Student: The target is an integrase DNA-binding domain-containing protein from Enterobacterales: METFKFTKAKLESLPPAERGQVEYGDTVVNGLRIRIGTSGVKSFCISRKRNGKFIRAILGRFPDLSIDNARAKALEVLG

The starting nanobody, numbered sequentially along its chain, is: DVQLQASGGGSVQAGGSLRLSCVASQNISSFPWMGWYRQVPGSQRERVALIFDDDIVYAGSVEGRFTISRDNAKNSIYLQMNNLKPEDSAVYYCRAYDGRSYWGQGTQVTVSS

Co-folded model of the target and the binder:
Amino acid sequence: METFKFTKAKLESLPPAERGQVEYGDTVVNGLRIRIGTSGVKSFCISRKRNGKFIRAILGRFPDLSIDNARAKALEVLG
Amino acid sequence: DVQLQASGGGSVQAGGSLRLSCVASQNISSFPWMGWYRQVPGSQRERVALIFDDDIVYAGSVEGRFTISRDNAKNSIYLQMNNLKPEDSAVYYCRAYDGRSYWGQGTQVTVSS
Repeated sequence: METFKFTKAKLESLPPAERGQVEYGDTVVNGLRIRIGTSGVKSFCISRKRNGKFIRAILGRFPDLSIDNARAKALEVLG
Repeated sequence: DVQLQASGGGSVQAGGSLRLSCVASQNISSFPWMGWYRQVPGSQRERVALIFDDDIVYAGSVEGRFTISRDNAKNSIYLQMNNLKPEDSAVYYCRAYDGRSYWGQGTQVTVSS
């Protein structure tokens, strides 16, 4: 899975998917992801395998939900 | 409008190496993200590697084998491809994005077993 440190500049300029959706993971918070479709809409989500189970949830849209708040929410859920 | 020229493709045996180049017609410092994609006939184009300044994202299938780099002074990005496998055979395209996508012409990479 492709990862990079989320910053406002990178997420604002992230190219839309060519088709379907693509996801990128945050290097700061393991399990936090940004999902982007062909429209350019960006949604924070979590996905992490823990004790043989996946935890998956949608947290909110970038930039309405900030990177710091998305990280905080991800840590609460993935904790 | 931006013109992108990709080159460096060719035929190589499995385990070999190739280096792709993509030269832009204007200063690439104005593109936050640039990258390499590839397409096998009958399939959709897939992401191979993206670069934003010094931050790099690789597709899992190429991580550890491919290296993307960016040289703003030469208006170029590169893809060093090591330990090539037959499944890496594809037409490789470069992309620049500034709110619009600019695509280069493809360069063919063929890896024989």

Tutor: All structures and effects on binding here are computed judgments of a modelled interface, not measurements.

Student: What does F31I do in the first trial?

Tutor: Predicted binding is unchanged. Neither Phe nor Ile at this CDR1 position keeps contact with the target, and the starting design remains the parent sequence.

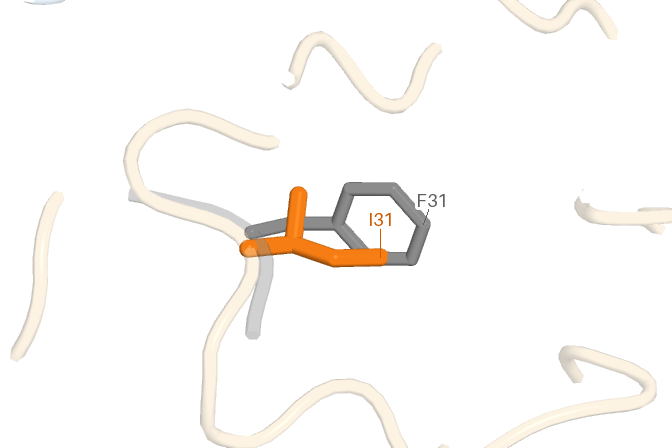
F31I, with no target residue near enough to draw; close-ups show old side chains in gray, new ones in orange and target residues in blue. In every panel, a dashed line is a polar contact in that particular model; the text goes by what most predictions agree on, which may be fewer bonds.

Student: And F52L, in CDR2?

Tutor: It reduces predicted binding. Phe52 lies against Ala9 and Lys10 in a target helix, while the Leu variant has no reliable placement. A flat ring may cover that surface better than a branched chain.

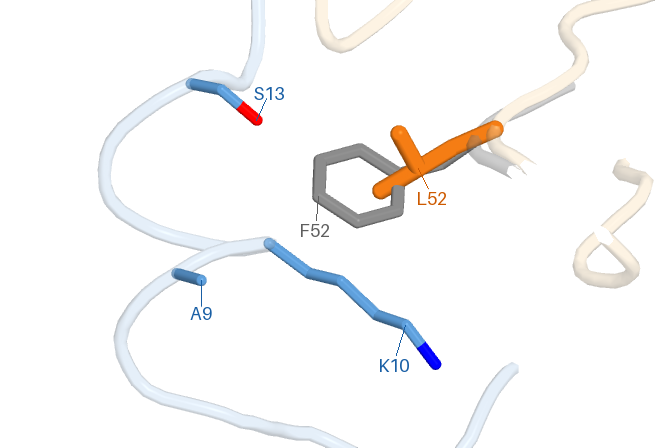
F52L beside target Ala9, Lys10 and Ser13.

Student: What about F52Y/D55H/I56R/Y58D?

Tutor: Predicted binding is reduced, and the pose becomes uncertain. These CDR2 substitutions remove Asp55's salt bridge to target Lys10 and alter light contacts with target Thr3 and Glu2. Losing the charge pair could matter, but no single substitution can be blamed.

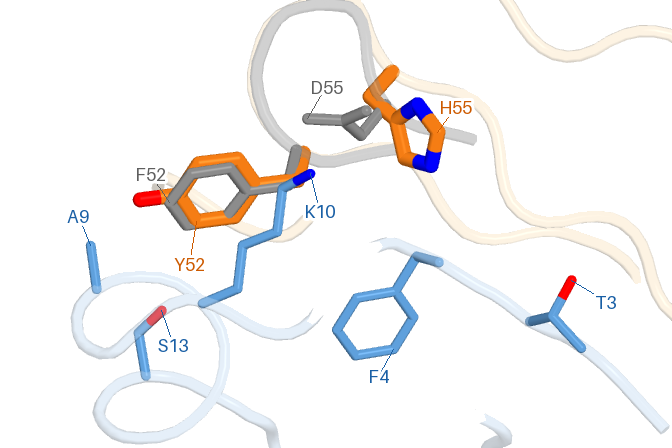
F52Y/D55H near target Phe4, Ala9 and Lys10.

Student: How does F52Q/R95H fare?

Tutor: Predicted binding drops, with no dependable pose. Gln replaces the ring against target Ala9 and Lys10, and the shorter, mostly neutral His is unlikely to reproduce the salt bridge from CDR3's Arg95 to target Glu18. Either could be responsible.

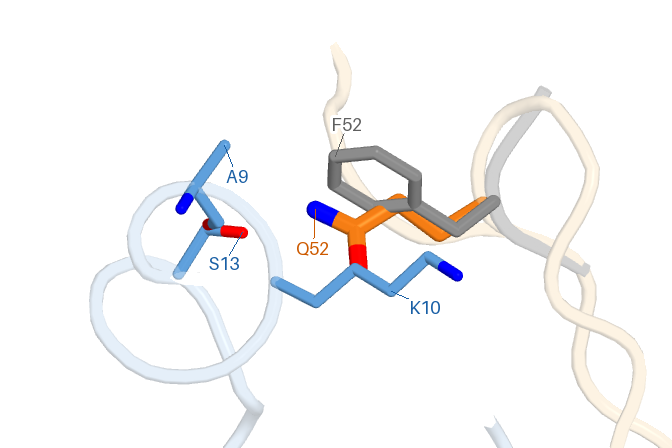
F52Q overlaid on the parent pose, by target Ala9 and Lys10.

Student: And V57T/Y97F?

Tutor: This pair reduces predicted binding and leaves the placement unclear. Val57 in CDR2 sits against target Glu2, Phe4 and Tyr24, where Thr adds polarity. Tyr97 in CDR3 rests on target Leu14, Pro15 and Pro16, and Phe removes its hydroxyl. Their effects cannot be separated.

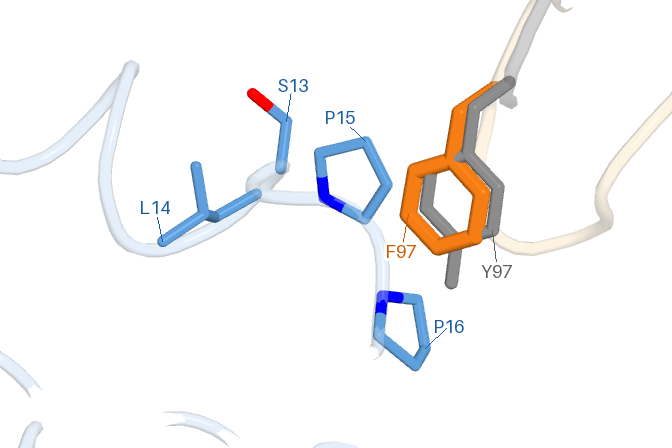
Y97F beside target Leu14, Pro15 and Pro16.

Student: What happens with D98R?

Tutor: Predicted binding is improved, and this becomes the parent sequence. Neither residue at this CDR3 position touches the target consistently, so contacts do not explain the gain.

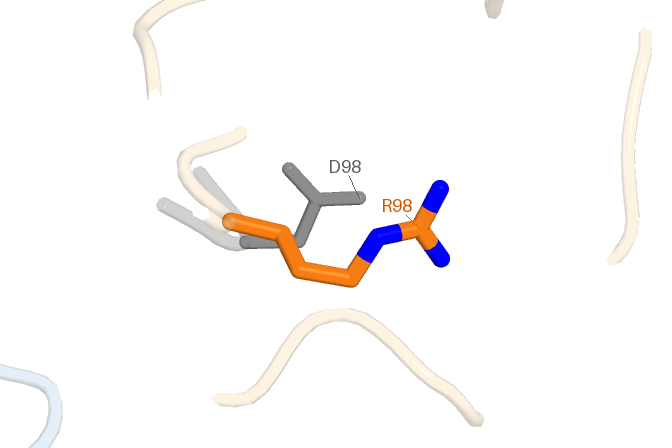
D98R, with no target residue within drawing range.

Student: What does S101H do on that background?

Tutor: It greatly reduces predicted binding. Ser101 in CDR3 has no lasting target contact, and the His variant cannot be placed reliably, so the cause is unclear.

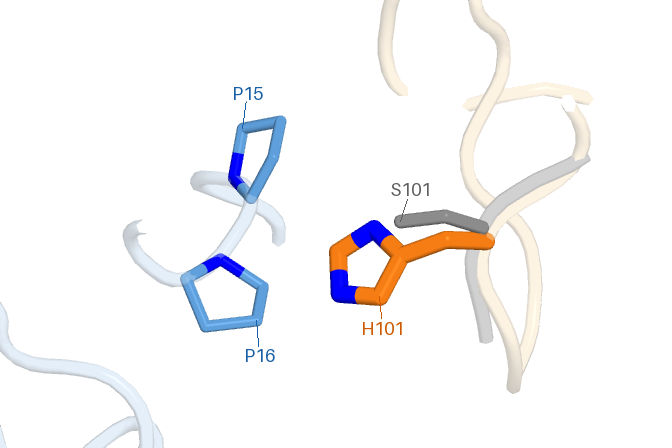
S101H overlaid on the parent pose, near target Pro15 and Pro16.

Student: And Y97E?

Tutor: Predicted binding falls sharply, with no trustworthy pose. Tyr97 lies on target Pro15 and Pro16. Proline rings pair well with aromatic faces, and a charged Glu is probably a poor substitute.

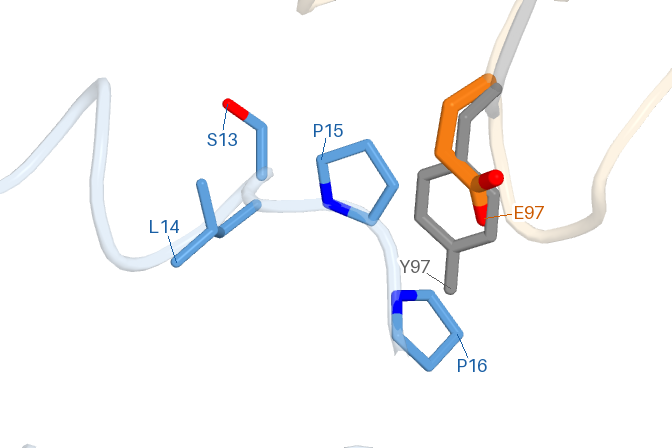
Y97E overlaid on the parent pose, by target Pro15 and Pro16.

Student: What about Y97W?

Tutor: Again, predicted binding is greatly reduced and the pose is uncertain. Being aromatic is evidently not enough against the target's prolines; Tyr's size or hydroxyl may matter too.

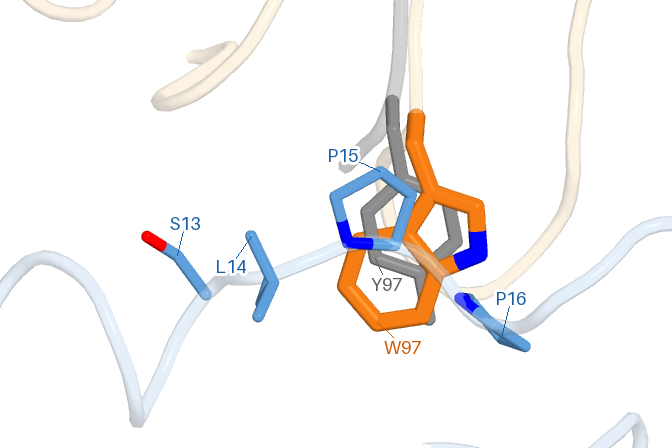
Y97W beside target Leu14, Pro15 and Pro16.

Student: How does F52Y/I56A turn out?

Tutor: It improves predicted binding, and both substitutions enter the parent sequence. Tyr52 keeps the ring against target Ala9 and Lys10, while Ala56 gives up Ile's light touch on target Thr3. Elsewhere, the binder's Arg45 gains a backbone hydrogen bond with target Arg19 and Arg95 meets target Pro15, though Arg47 loses its hydrogen bond to target Tyr24. Neither substitution earns sole credit, but Tyr52 can clearly be accommodated.

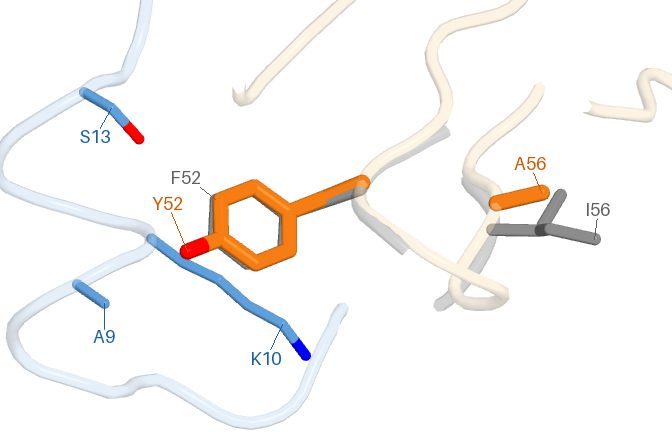
F52Y/I56A, with target Ala9, Lys10 and Ser13.

Student: And Y58V?

Tutor: Predicted binding improves, so Val58 is carried forward. Both Tyr and Val only graze target Glu2, leaving no contact change to account for it.

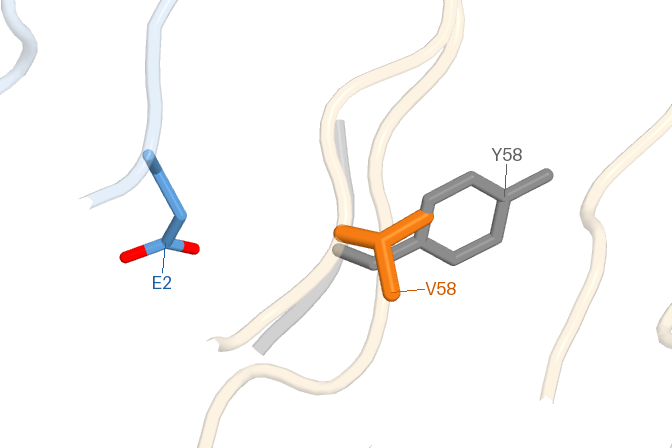
Y58V near target Glu2.

Student: What comes of W33M/L50D?

Tutor: A large reduction in predicted binding, without a credible pose. Trp33 in CDR1 contacts target Phe4, Lys10, Ser13, Leu14 and Pro15, and hydrogen-bonds to Ser13 and the Lys10 backbone. Met has neither its broad ring nor its hydrogen-bond donor. Asp also puts a charge where CDR2's Leu50 meets target Tyr24. Both are plausible causes.

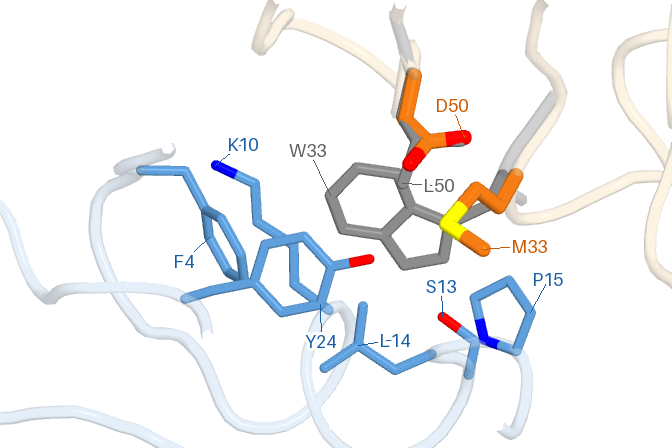
W33M/L50D overlaid on the parent pose, with target Phe4, Lys10, Ser13 and Tyr24.

Student: What about D53G/A56T/R95K/S101H?

Tutor: Predicted binding is improved, and all four join the parent sequence. His101 hydrogen-bonds to the backbone of target Pro16 and rests against Glu18, which Ser101 only brushes in the preceding design. Lys95 loses Arg's salt bridge to Glu18, touching it and Pro15 only lightly. CDR2 positions 53 and 56 have no sustained target contact before or after.

The framework's Arg47 gains contact with target Glu2 and hydrogen bonds to Tyr24 and the Glu23 backbone. Meanwhile, Trp33 loses target Pro15, and the binder's Gln44 loses a hydrogen bond to target Arg19. Since S101H alone lowers predicted binding in an earlier parent, its effect seems to depend on context. Perhaps Lys95 leaves it room, but no variant isolates that.

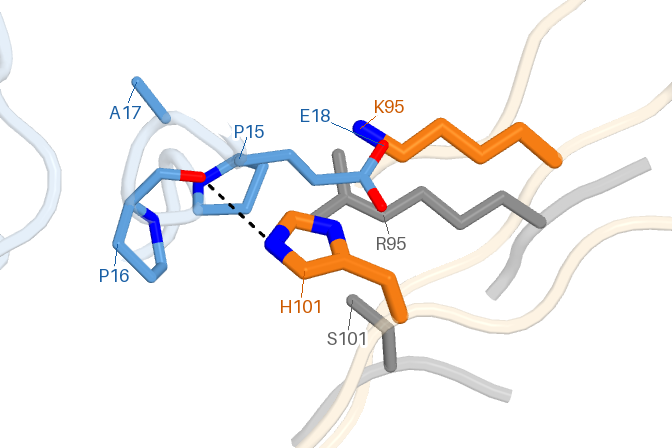
R95K/S101H beside target Pro15, Pro16 and Glu18.

Student: And V57L/V58H/Y97I/H101Y?

Tutor: Predicted binding is strongly reduced, and no pose is convincing. Leu57 adds bulk against target Glu2 and Phe4, His58 alters a marginal contact, Ile97 takes the ring off the target's prolines, and Tyr101 replaces the His bonded to target Pro16. The loss cannot be assigned to one of them.

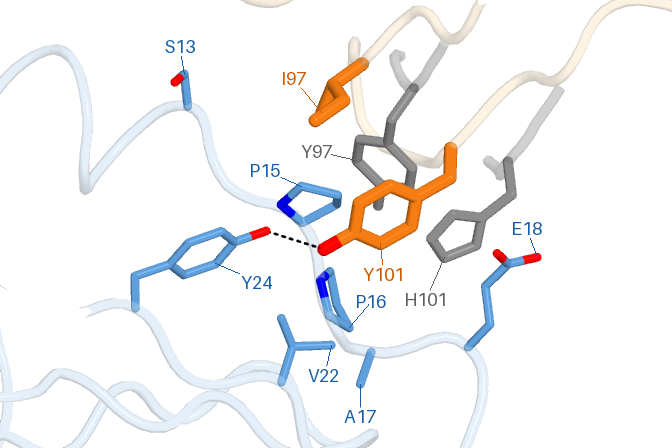
H101Y/Y97I near target Pro15, Pro16 and Glu18.

Student: What does D55I do?

Tutor: It cuts predicted binding steeply and leaves the pose unresolved. Asp55 both rests against target Lys10 and pairs with its positive charge. Ile cannot form that salt bridge, which suggests the charge is important.

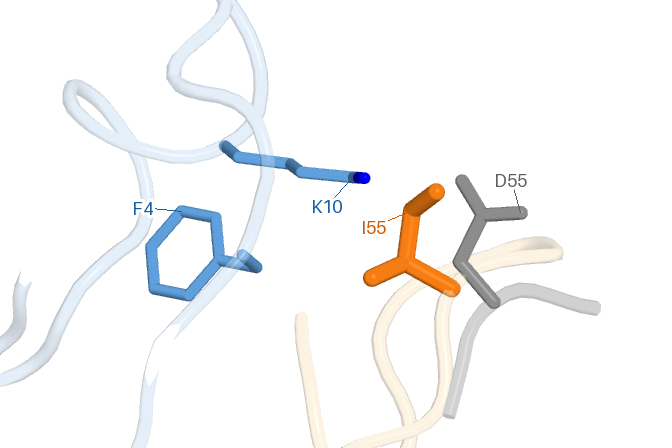
D55I overlaid on the parent pose, by target Phe4 and Lys10.

Student: How about V58G/Y97W?

Tutor: Predicted binding is much reduced. Gly58 still skims target Glu2 and Trp97 lies on target Pro15 and Pro16, but Arg47 loses its hydrogen bond to target Tyr24. Gly may loosen the backbone, although the earlier result with Y97W alone makes Trp a likely contributor.

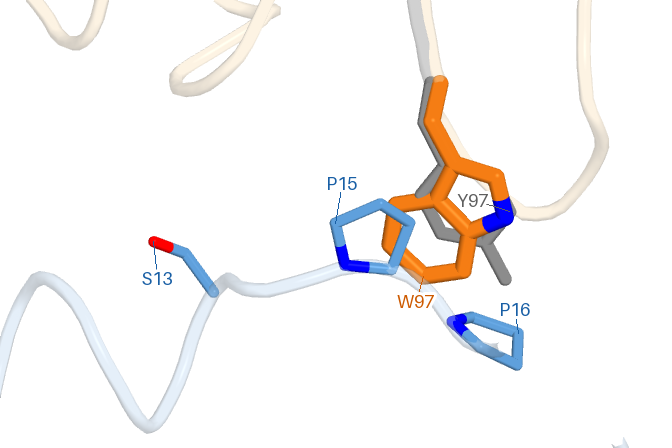
Y97W beside target Ser13, Pro15 and Pro16.

Student: And Y97K?

Tutor: Here too, predicted binding is greatly reduced, with no reliable placement. A flexible, charged Lys probably cannot match Tyr's fit against target Pro15 and Pro16.

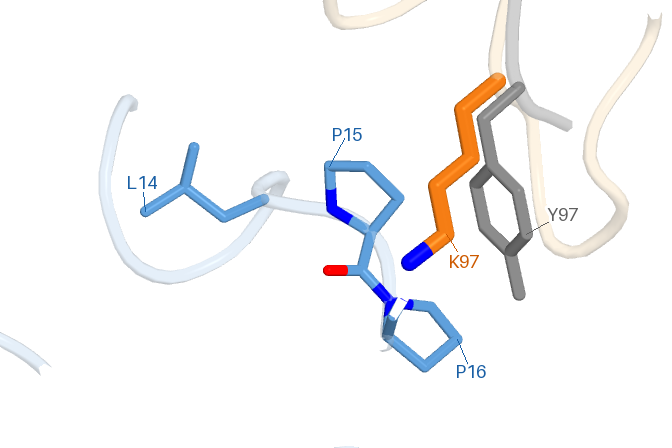
Y97K overlaid on the parent pose, near target Leu14, Pro15 and Pro16.

Student: Which design is best overall?

Tutor: The one carrying F52Y/D53G/I56T/Y58V/R95K/D98R/S101H relative to the start. Its predicted binding is greatly improved, and its interface is modelled with confidence: DVQLQASGGGSVQAGGSLRLSCVASQNISSFPWMGWYRQVPGSQRERVALIYGDDTVVAGSVEGRFTISRDNAKNSIYLQMNNLKPEDSAVYYCKAYRGRHYWGQGTQVTVSS

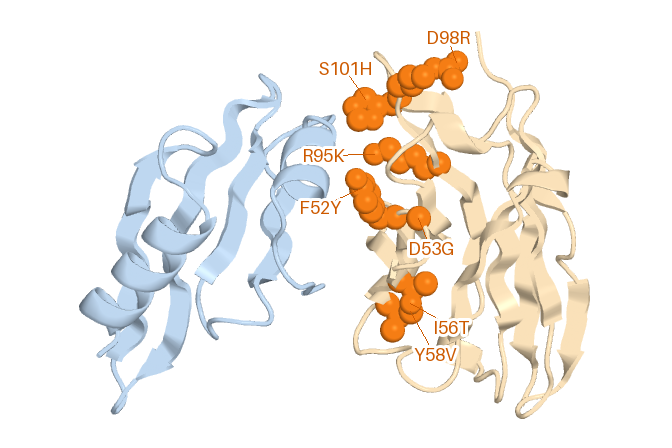
The final complex, with the target pale blue, the binder pale orange and side chains differing from the start as orange spheres.

Student: What does this target want from a binder?

Tutor: Along the target's helix from Ala9 to Ser13, the predictions favor Trp33 for packing and hydrogen bonds, with Pro32 alongside, an aromatic ring at 52, and Asp55 opposite Lys10. On the target's Pro15 to Glu18 loop, they favor Tyr97 against the prolines and, in the final context, His101, with framework Trp103 hydrogen-bonding to Glu18. Around target Glu2, Phe4 and Tyr24, the model keeps nonpolar Leu50 and Val57, plus Arg47 for its salt bridge and hydrogen bonds. The evidence for positions 33, 50 and 57 comes from contacts and combined substitutions, and for 32, 47 and 103 from contacts alone.

The predictions argue against Leu at 52, removing Asp55's charge, and Glu, Lys or Trp at 97. They also reward some substitutions with little or no target contact, such as Arg98 and Val58, so the edges of the interface deserve attention too.